Antibody Fv mutants against a phage DNA packaging protein

The target was a phage DNA packaging protein, or possibly a single domain of it.

Target sequence: MSILDGVKAYLRVDGNQEDEVIRTLIDTAKTFILQGTGVEVKETDAQSILCMHMIVGYWYENRNAVGQGAELPFTITAQLLQLETRGE

The binder was an antibody Fv with a heavy chain (HC) and a light chain (LC).

Starting Fv: VH: QVQLVQSGAEVKKPGSSVKVSCKASGGSFSSHGYHWVRQAPGQGLEWMGGILPSDDSTDYNQRFKGRVTITADESTSTAYMELSSLRSEDTAVYYCARGNREYNLLSPLAYWGQGTLVTVSS VL: DIVMTQTPLSLSVTPGQPASISCRSSQSLARLFGSNSLHWYLQKPGQSPQLLIYFSSRRFSGVPDRFSGSGSGTDFTLKISRVEAEDVGVYYCMQTYQLPATFGQGTKLEIK

Folding the sequences together gives this model.
Amino acid sequence: MSILDGVKAYLRVDGNQEDEVIRTLIDTAKTFILQGTGVEVKETDAQSILCMHMIVGYWYENRNAVGQGAELPFTITAQLLQLETRGE
Amino acid sequence: QVQLVQSGAEVKKPGSSVKVSCKASGGSFSSHGYHWVRQAPGQGLEWMGGILPSDDSTDYNQRFKGRVTITADESTSTAYMELSSLRSEDTAVYYCARGNREYNLLSPLAYWGQGTLVTVSS
Amino acid sequence: DIVMTQTPLSLSVTPGQPASISCRSSQSLARLFGSNSLHWYLQKPGQSPQLLIYFSSRRFSGVPDRFSGSGSGTDFTLKISRVEAEDVGVYYCMQTYQLPATFGQGTKLEIK
């Protein structure tokens, strides 16, 4: 099961017509999470996957906001803060 | 409580290899990062590399340029560091450490082993 | 690599007096959401390093409250409000903003 397939399931997208755009969103979201929280998104880390899904989902529906963290809803930024501060 | 116990001191000749073990207990092994830090006599601390046992991902300090291999054995909760092509400059205490953050090598090093002295002499 | 510079390199303190150690990084250690990936360790004579402060200001479990950390961006400070004999050793700052993780050169604290 690939990250792409997981994201497509999250978005409820069938078929392969949007695969290239979704891969770009995935790569952008992973980079954003790493730079913002210091966390690398990993399939073995469910919380990191959830954060990536939430960001890709938001950008998928708001293409003009892609890569712009200042425009993210509070619910997403709260999850990112928890991801960064978890553990101990 | 988390404990890290390292293998004993070693004396090695130049050009040989050393493999140091680090057995973890008292916590989840697979979800945390295991790091190797060395300290030459009278010197500061130098990060060598680390591993996330959950996916076997590794990252190495380029200073060691392929001489360091870090592995983990989940069944024994043990991390290993192997340093090859040893030189006299590699004489140091080698520490293992576990991060306190899950699934992330970018973590403070919260728990430390007792250290393993490796002496490289002809 | 991010270079970490500590000052002073050596510190001699009368028991009961405060001590302050500075650590500067060659680039900002701040994340977008405000955390700073800077940590402090004490290595007592003959011992392994032990974590004191992580993410600039958070005190690790079991660390006395006379230890505090502050700072952001490139400038960080470790303070000991009243130095005790058990605080003798070498203090290191360390960044984990990016790999390789790097340490400052250390600050040796001695009792006068």
């Amino acid at each position: 099961m690939s990250i792409l397939d997981g994201v497509k399931a999250y978005l409820r997208v069938d078929g392969n017509q949007e695969d290239e755009v979704i891969r770009t969103l995935i790569d952008t979201a992973k980079t954003f999470i790493l730079q913002g929280t210091g966390v690398e998104v990993k399939e073995t880390d469910a919380q990191s996957i959830l954060c990536m899904h939430m960001i890709v989902g938001y950008w998928y529906e708001n293409r003009n906001a892609v890569g712009q963290g200042a425009e993210l809803p509070f619910t997403i930024t709260a999850q990112l803060l928890q991801l960064e501060t978890r553990g101990e | 409580q988390v404990q890290l116990v390292q293998s004993g001191a070693e004396v090695k000749k130049p050009g040989s290899s050393v493999k140091v073990s680090c057995k973890a207990s008292g916590g989840s092994f697979s979800s945390h990062g295991y790091h190797w830090v060395r300290q030459a006599p009278g010197q500061g601390l130098e990060w060598m590399g680390g591993i996330l046992p959950s996916d076997d991902s590794t990252d190495y300090n380029q200073r060691f340029k392929g001489r360091v291999t870090i592995t983990a054995d989940e069944s024994t909760s043990t991390a290993y560091m192997e340093l090859s092509s040893l030189r006299s400059e590699d004489t140091a205490v080698y520490y293992c450490a576990r991060g306190n953050r899950e699934y992330n090598l970018l973590s403070p090093l919260a728990y430390w082993g007792q250290g393993t002295l490796v002496t490289v002499s002809s | 690599d991010i270079v970490m510079t500590q000052t002073p390199l050596s510190l001699s303190v009368t028991p009961g007096q405060p001590a302050s150690i500075s650590c500067r990084s060659s680039q900002s250690l701040a994340r977008l959401f405000g955390s700073n990936s800077l940590h402090w360790y004490l290595q007592k004579p003959g011992q392994s390093p032990q974590l004191l402060i992580y993410f600039s200001s958070r005190r690790f479990s079991g660390v006395p409250d006379r230890f505090s950390g502050s700072g952001s961006g490139t400038d960080f400070t470790l303070k000991i409000s009243r130095v005790e004999a058990e605080d003798v050793g070498v203090y290191y700052c360390m960044q984990t903003y990016q790999l390789p993780a790097t340490f400052g050169q250390g600050t040796k604290l001695e009792i006068k």

The site on the target combined two helical stretches, F32 to T37 and T77 to R86, with loop residues from G38 to D45 and the terminal G87 and E88. Numbering is sequential along each chain shown and follows no antibody scheme. Binder residues are marked HC or LC, and unmarked residues are the target's. Each effect rests on how a structure prediction model rated the interface, so structures and outcomes alike were computed, not measured.

In the starting design, CDR-H2 gathered around K42, with HC L52 lying against it, HC D55 forming a salt bridge and HC S57 a hydrogen bond. In CDR-H3, HC N100 and HC E102 made backbone hydrogen bonds with E88 and R86 respectively, HC Y103 rested on D45, and HC N104 and HC L106 met G38. CDR-L1 covered the helices: LC R31, LC L32 and LC F33 surrounded G36, and LC S35 hydrogen bonded to E84. This design was the first running best.

The mutant HC L52->D/LC R31->T was predicted to weaken binding. HC L52 had lain against K42 and LC R31 against G36, and the mutant could not be placed on the target with confidence. An aspartate might in principle pair with a lysine, but it gives up leucine's nonpolar surface, and threonine has far less reach than arginine. Either swap could have been responsible, and neither was kept.

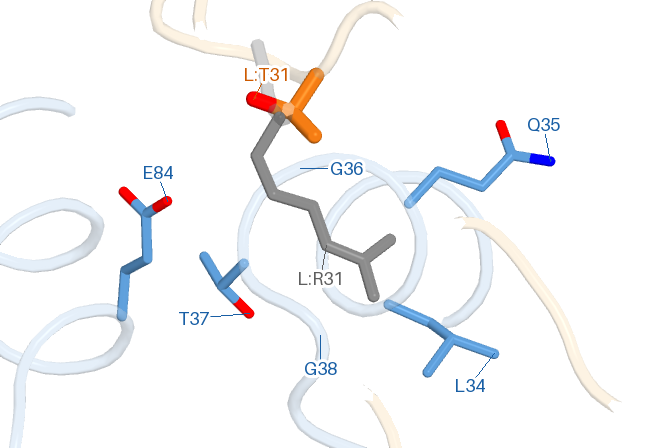
LC R31->T beside target L34 to G38 and E84, with the old side chain gray, the new one orange and target residues blue, as in all close-ups. These views use one predicted model apiece and draw its polar contacts as dashes; the discussion ignores those that don't recur across predictions.

LC R31->H on its own also gave a poorer predicted binder than the start. No reliable complex emerged to show what became of the contact with G36. Glycine has no side chain and leaves the nearby backbone accessible, so a long, flexible arginine may fit there in a way that a shorter residue cannot. The arginine stayed.

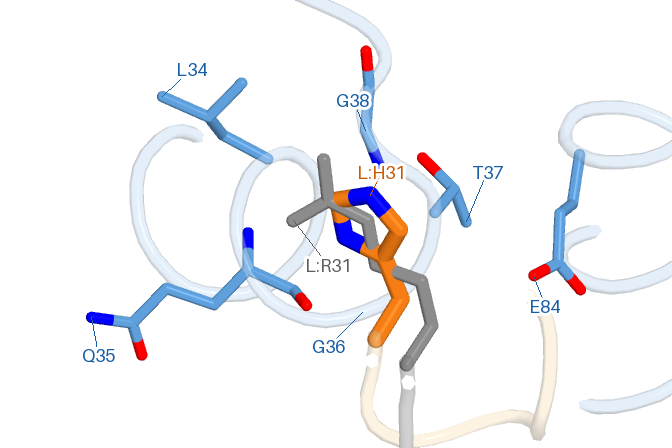
LC R31->H, with target residues L34 to G38 and E84.

With LC L32->V, predicted affinity fell. This CDR-L1 leucine had sat against F32 and G36, and the valine mutant's placement was uncertain. Valine is also nonpolar, but it is shorter and branches next to the backbone, which suggests that the patch needs reach and shape as well as hydrophobicity. The starting design remained the running best.

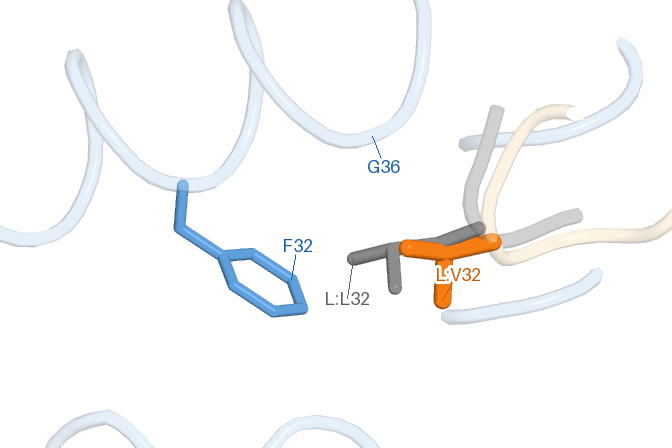
LC L32->V next to target F32 and G36.

HC D55->L was predicted to strengthen binding. The aspartate's salt bridge to K42 disappeared, and the leucine only grazed K42, T44 and D45. Meanwhile CDR-H3 changed its contacts: HC R101 gained salt bridges to E84 and E88, while the links from HC E102 to R86, HC Y103 to D45 and HC N104 to G38 were lost. Removing a negative charge near D45, on a generally acidic site, may have been worth more than one salt bridge, though the shift in CDR-H3 could also have contributed. This mutant became the running best.

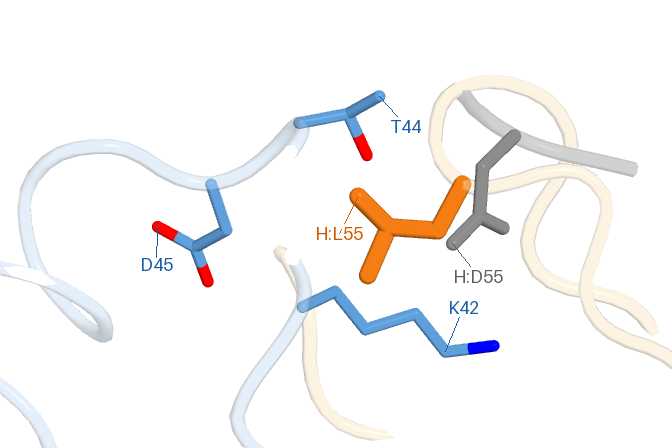
HC D55->L near target K42, T44 and D45, with the old binder laid onto the new pose.

Predicted affinity rose again with HC P53->L/LC S35->R. HC position 53, in CDR-H2, had no lasting contact with the target as either proline or leucine. At LC position 35, serine's hydrogen bond to E84 gave way to arginine salt bridges with E84 and E88. Elsewhere, HC E102 and HC Y103 engaged G87 and HC S57 hydrogen bonded to K42, while HC R101 lost its salt bridge to E84 and its contact with T85. A positive side chain between two glutamates is the more visible explanation, but removing a proline can reshape a loop, and the swaps were not tested apart. Both were carried forward.

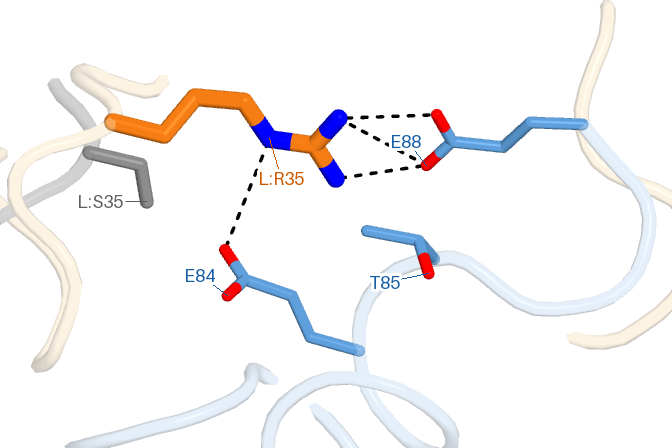
LC S35->R with target E84, T85 and E88.

HC L55->H/LC F55->K was expected to reduce affinity sharply. In the running best, HC L55 rested on D45, whereas the histidine found no consistent partner. In CDR-L2, LC F55 had only brushed E88, and the lysine formed a salt bridge with it. CDR-L1 gained some packing too, but HC S57 lost its bond to K42, and HC R101 lost its bond to the E84 backbone and its packing against E88. The lysine may have competed with HC R101, or the histidine may have loosened CDR-H2. The new salt bridge did not make up the difference, and both swaps were dropped.

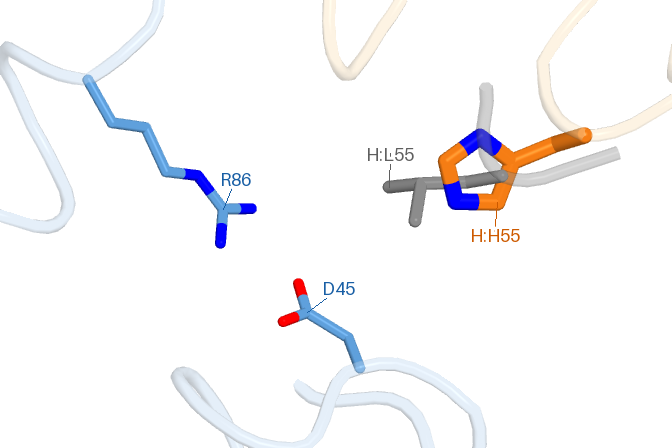
HC L55->H, shown with target D45 and R86.

LC R35->G/LC Y97->H was a far poorer predicted binder than the running best. The swaps removed the arginine that bridged E84 and E88 and the CDR-L3 tyrosine that hydrogen bonded to the Q35 backbone, and no dependable complex was modelled. Glycine offers the glutamates no charge, and histidine reaches less far than tyrosine, so either or both could have cost an attachment point. Neither was retained.

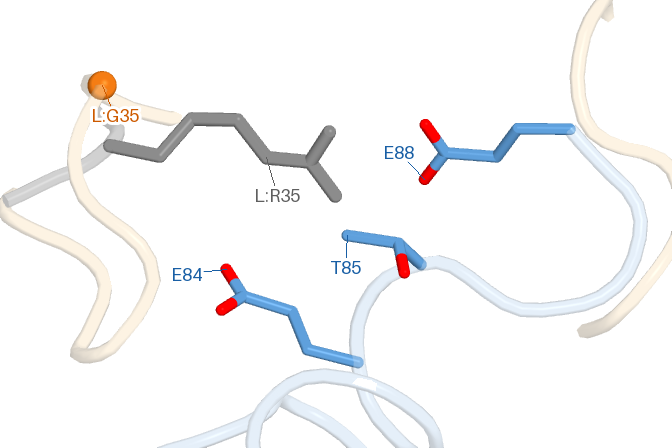
LC R35->G near target E84, T85 and E88, with the mutant laid onto the earlier design's pose.

For HC L55->I/HC Y103->P, predicted affinity fell steeply. HC L55 had contacted D45, and HC Y103 had lain along R86 and G87; the mutant's contacts were too uncertain to read. Proline removes the aromatic ring and restricts the backbone, which could have distorted CDR-H3. The isoleucine looked milder, but its share was unknown. The running best was unchanged.

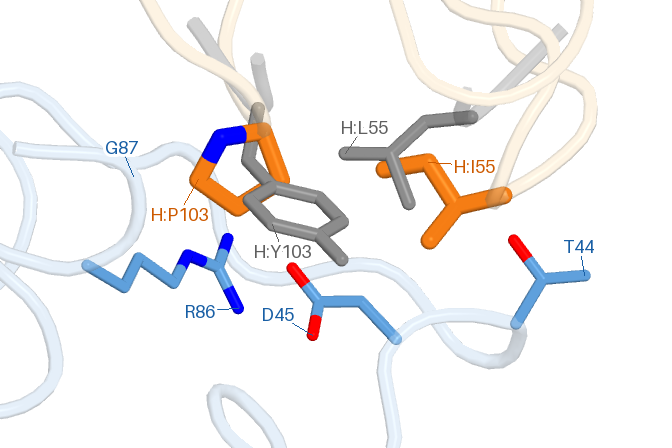
HC Y103->P/HC L55->I with target T44, D45, R86 and G87.

HC E102->T/LC R35->Y was predicted to weaken binding greatly. HC E102 had held G87 through packing and a bond between their backbones, and LC R35 had paired with E84 and E88. The mutant had no trustworthy placement. Both mutants that replaced LC R35 fared badly, consistent with a preference for positive charge there, although each carried a second swap. This pair was discarded.

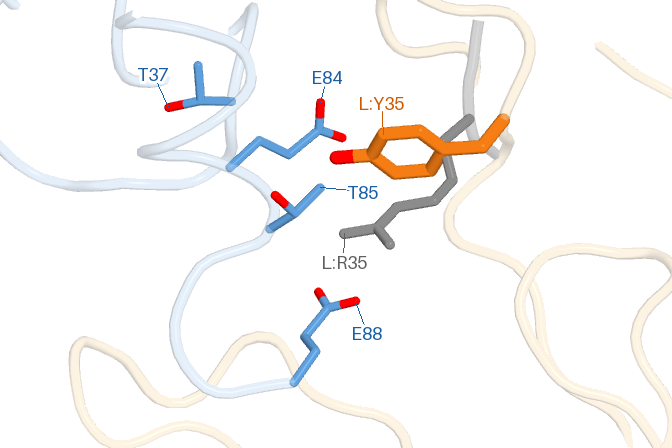
LC R35->Y among target T37, E84, T85 and E88, with the mutant laid onto the earlier design's pose.

The single swap HC E102->K was expected to enhance affinity. Lysine kept the same backbone hydrogen bond and packing with G87, so the contacts did not explain the gain. Longer-range electrostatics is a plausible reason, since the swap turned a negative charge positive near the target's acidic end, where E84 and E88 lie. HC K102 joined the running best.

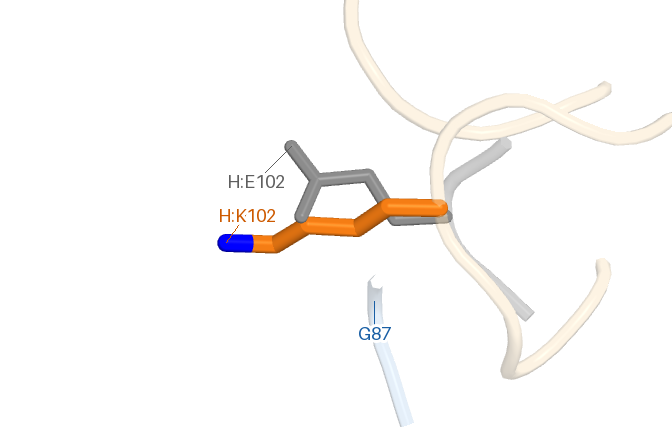
HC E102->K beside target G87.

LC L32->P made a much poorer predicted binder. The leucine had packed against F32 and G36 and shared a backbone hydrogen bond with G36, and the proline mutant could not be positioned reliably. Proline lacks both leucine's reach and a backbone NH, and it may have bent CDR-L1. Together with the valine result, this pointed to a close fit for leucine, which was kept.

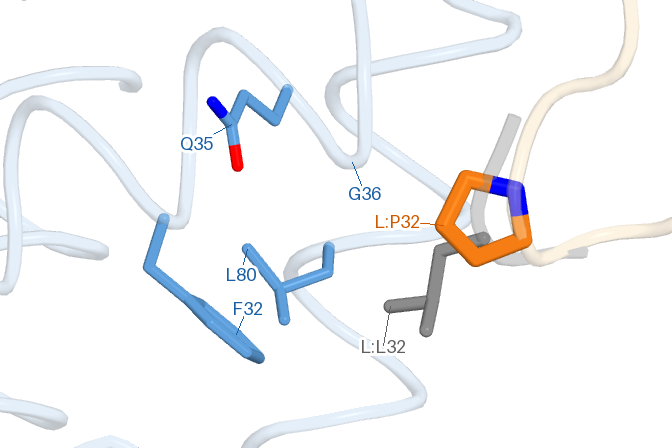
LC L32->P with target F32, Q35, G36 and L80.

HC R101->N/HC N104->T was a better predicted binder than the running best. HC R101 had bonded to the E84 backbone and formed a salt bridge with E88, whereas the smaller asparagine settled against G87. HC N104 had by then regained its hydrogen bond to the G38 backbone, and threonine preserved it. LC Y97 also gained packing against Q35. With LC R35 already serving E88, a second arginine may have been dispensable, or threonine may have steadied the loop. The credit could not be divided, and both swaps were carried forward.

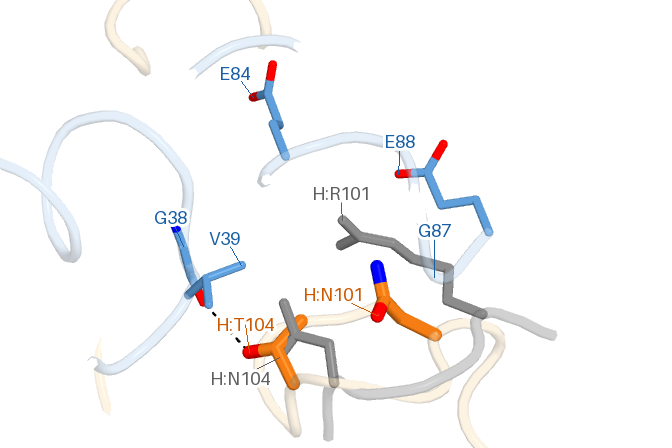
HC R101->N/HC N104->T with target G38, V39, E84, G87 and E88.

Predicted affinity fell with HC L106->I. Both side chains lay against G38 from CDR-H3, so the contacts offered no clear cause. Moving the branch point toward the backbone may have made the fit against the glycine less snug. The leucine stayed.

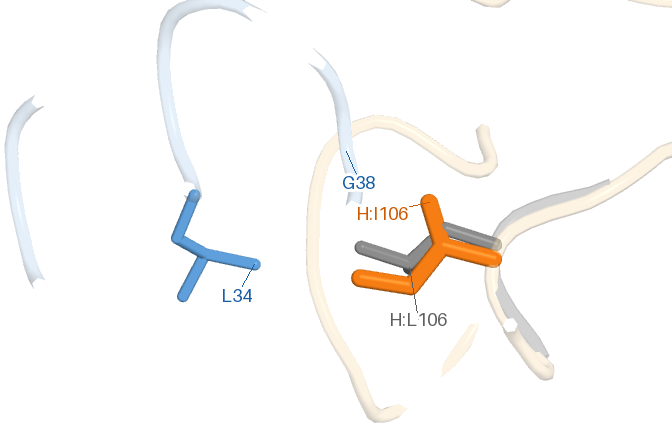
HC L106->I near target L34 and G38.

HC S57->Y/HC Y103->S was expected to reduce affinity by a wide margin. HC S57 had sat against K42 and HC Y103 against R86 and G87, and the mutant yielded no convincing complex. Tyrosine may have crowded K42, while serine would have removed most of the surface that CDR-H3 presented to R86. Neither swap was taken further.

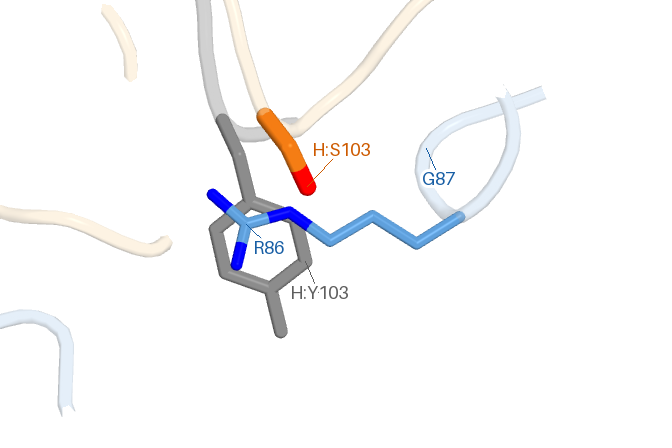
HC Y103->S beside target R86 and G87.

HC N100->I/HC Y103->F left predicted affinity about the same. HC position 100 made only glancing contact with G87 and E88 before and after, and phenylalanine covered R86 and G87 as tyrosine had. HC N101 gained packing with E88, while HC K102 lost its packing with G87. The tyrosine hydroxyl therefore seemed unimportant, unless the two swaps offset each other. The running best was not replaced.

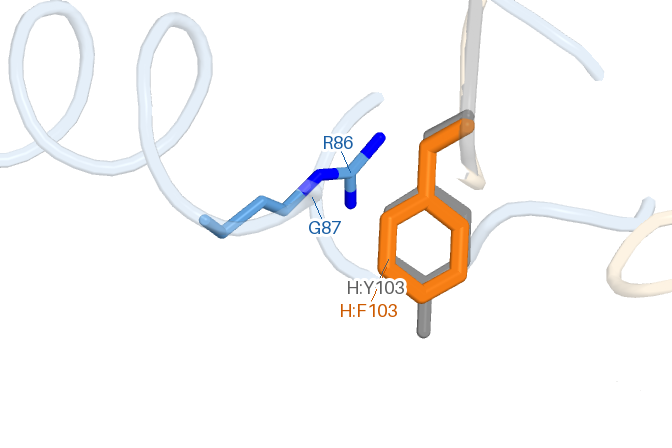
HC Y103->F, shown with target R86 and G87.

HC Y103->Q was predicted to weaken binding. Glutamine still reached R86 and G87, so the contact partners alone did not account for the loss. Read alongside the phenylalanine, serine and proline mutants, this single swap suggested that a broad, flat ring suits that surface better than a flexible or small side chain. Tyrosine was retained.

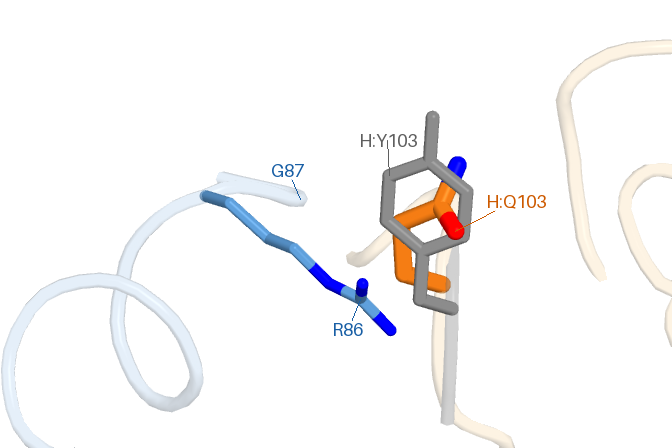
HC Y103->Q next to target R86 and G87.

With HC D59->H/HC N101->T, predicted affinity fell a long way. HC D59, in CDR-H2, had been close to the like-charged E40, and histidine removed that pairing while scarcely meeting E40. Threonine traded asparagine's packing against G87 for faint contacts with R86, G87 and E88. Salt bridges appeared from LC R35 to E84 and from LC R58 to E88, but packing was lost between HC S57 and K42, HC Y103 and G87, and LC L32 and F32. Such scattered losses suggested that the whole Fv had shifted, though neither swap could be singled out. Both were dropped.

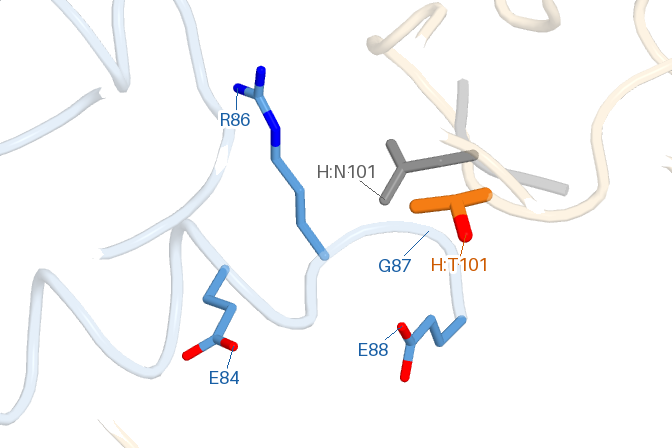
HC N101->T with target E84, R86, G87 and E88.

The best design overall carried HC D55->L, HC P53->L/LC S35->R, HC E102->K and HC R101->N/HC N104->T. It was a far better predicted binder than the start, and its interface was modelled with confidence.

Final Fv: VH: QVQLVQSGAEVKKPGSSVKVSCKASGGSFSSHGYHWVRQAPGQGLEWMGGILLSLDSTDYNQRFKGRVTITADESTSTAYMELSSLRSEDTAVYYCARGNNKYTLLSPLAYWGQGTLVTVSS VL: DIVMTQTPLSLSVTPGQPASISCRSSQSLARLFGRNSLHWYLQKPGQSPQLLIYFSSRRFSGVPDRFSGSGSGTDFTLKISRVEAEDVGVYYCMQTYQLPATFGQGTKLEIK

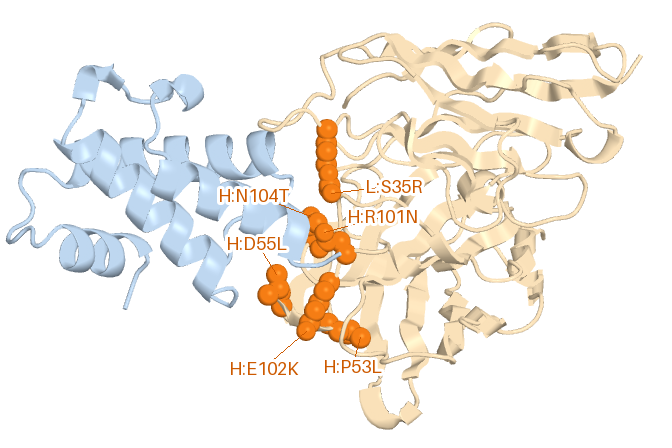
The whole final complex, with the target pale blue, the binder pale orange and the side chains that differ from the start as orange spheres.

On the target's helices, the predictions favored a closely fitted CDR-L1. LC R31 supplied a long side chain that bonded to the L34 and Q35 backbone and lay over G36 and T37, and LC L32 supplied a full-length leucine against F32 and G36. LC F33, which was never varied, covered T77, L80 and L81, while LC Y97 from CDR-L3 met Q35. At the acidic end around E84 and E88, the favored design had positive residues at LC 35 and HC 102, an asparagine at HC 101 against G87, and an aromatic ring at HC 103 over R86 and G87. Along the target's loop, it had a small hydrogen bonding residue at HC 104 and leucine at HC 106 for G38, with serine at HC 57 and leucine in place of aspartate at HC 55 near K42.

The predictions argued against shortening LC R31 or LC L32, putting beta-branched residues at LC 32 or HC 106, and removing the ring at HC 103. Mutants that put proline at a contact position or replaced LC R35 fared especially poorly, though most carried a second swap. Salt bridges alone were an unreliable guide, since predicted affinity rose in some mutants that lost one and fell in others that gained one. Overall, the predictions favored less negative charge facing this site, provided that the close packing and backbone hydrogen bonds around G36, G38 and G87 were preserved.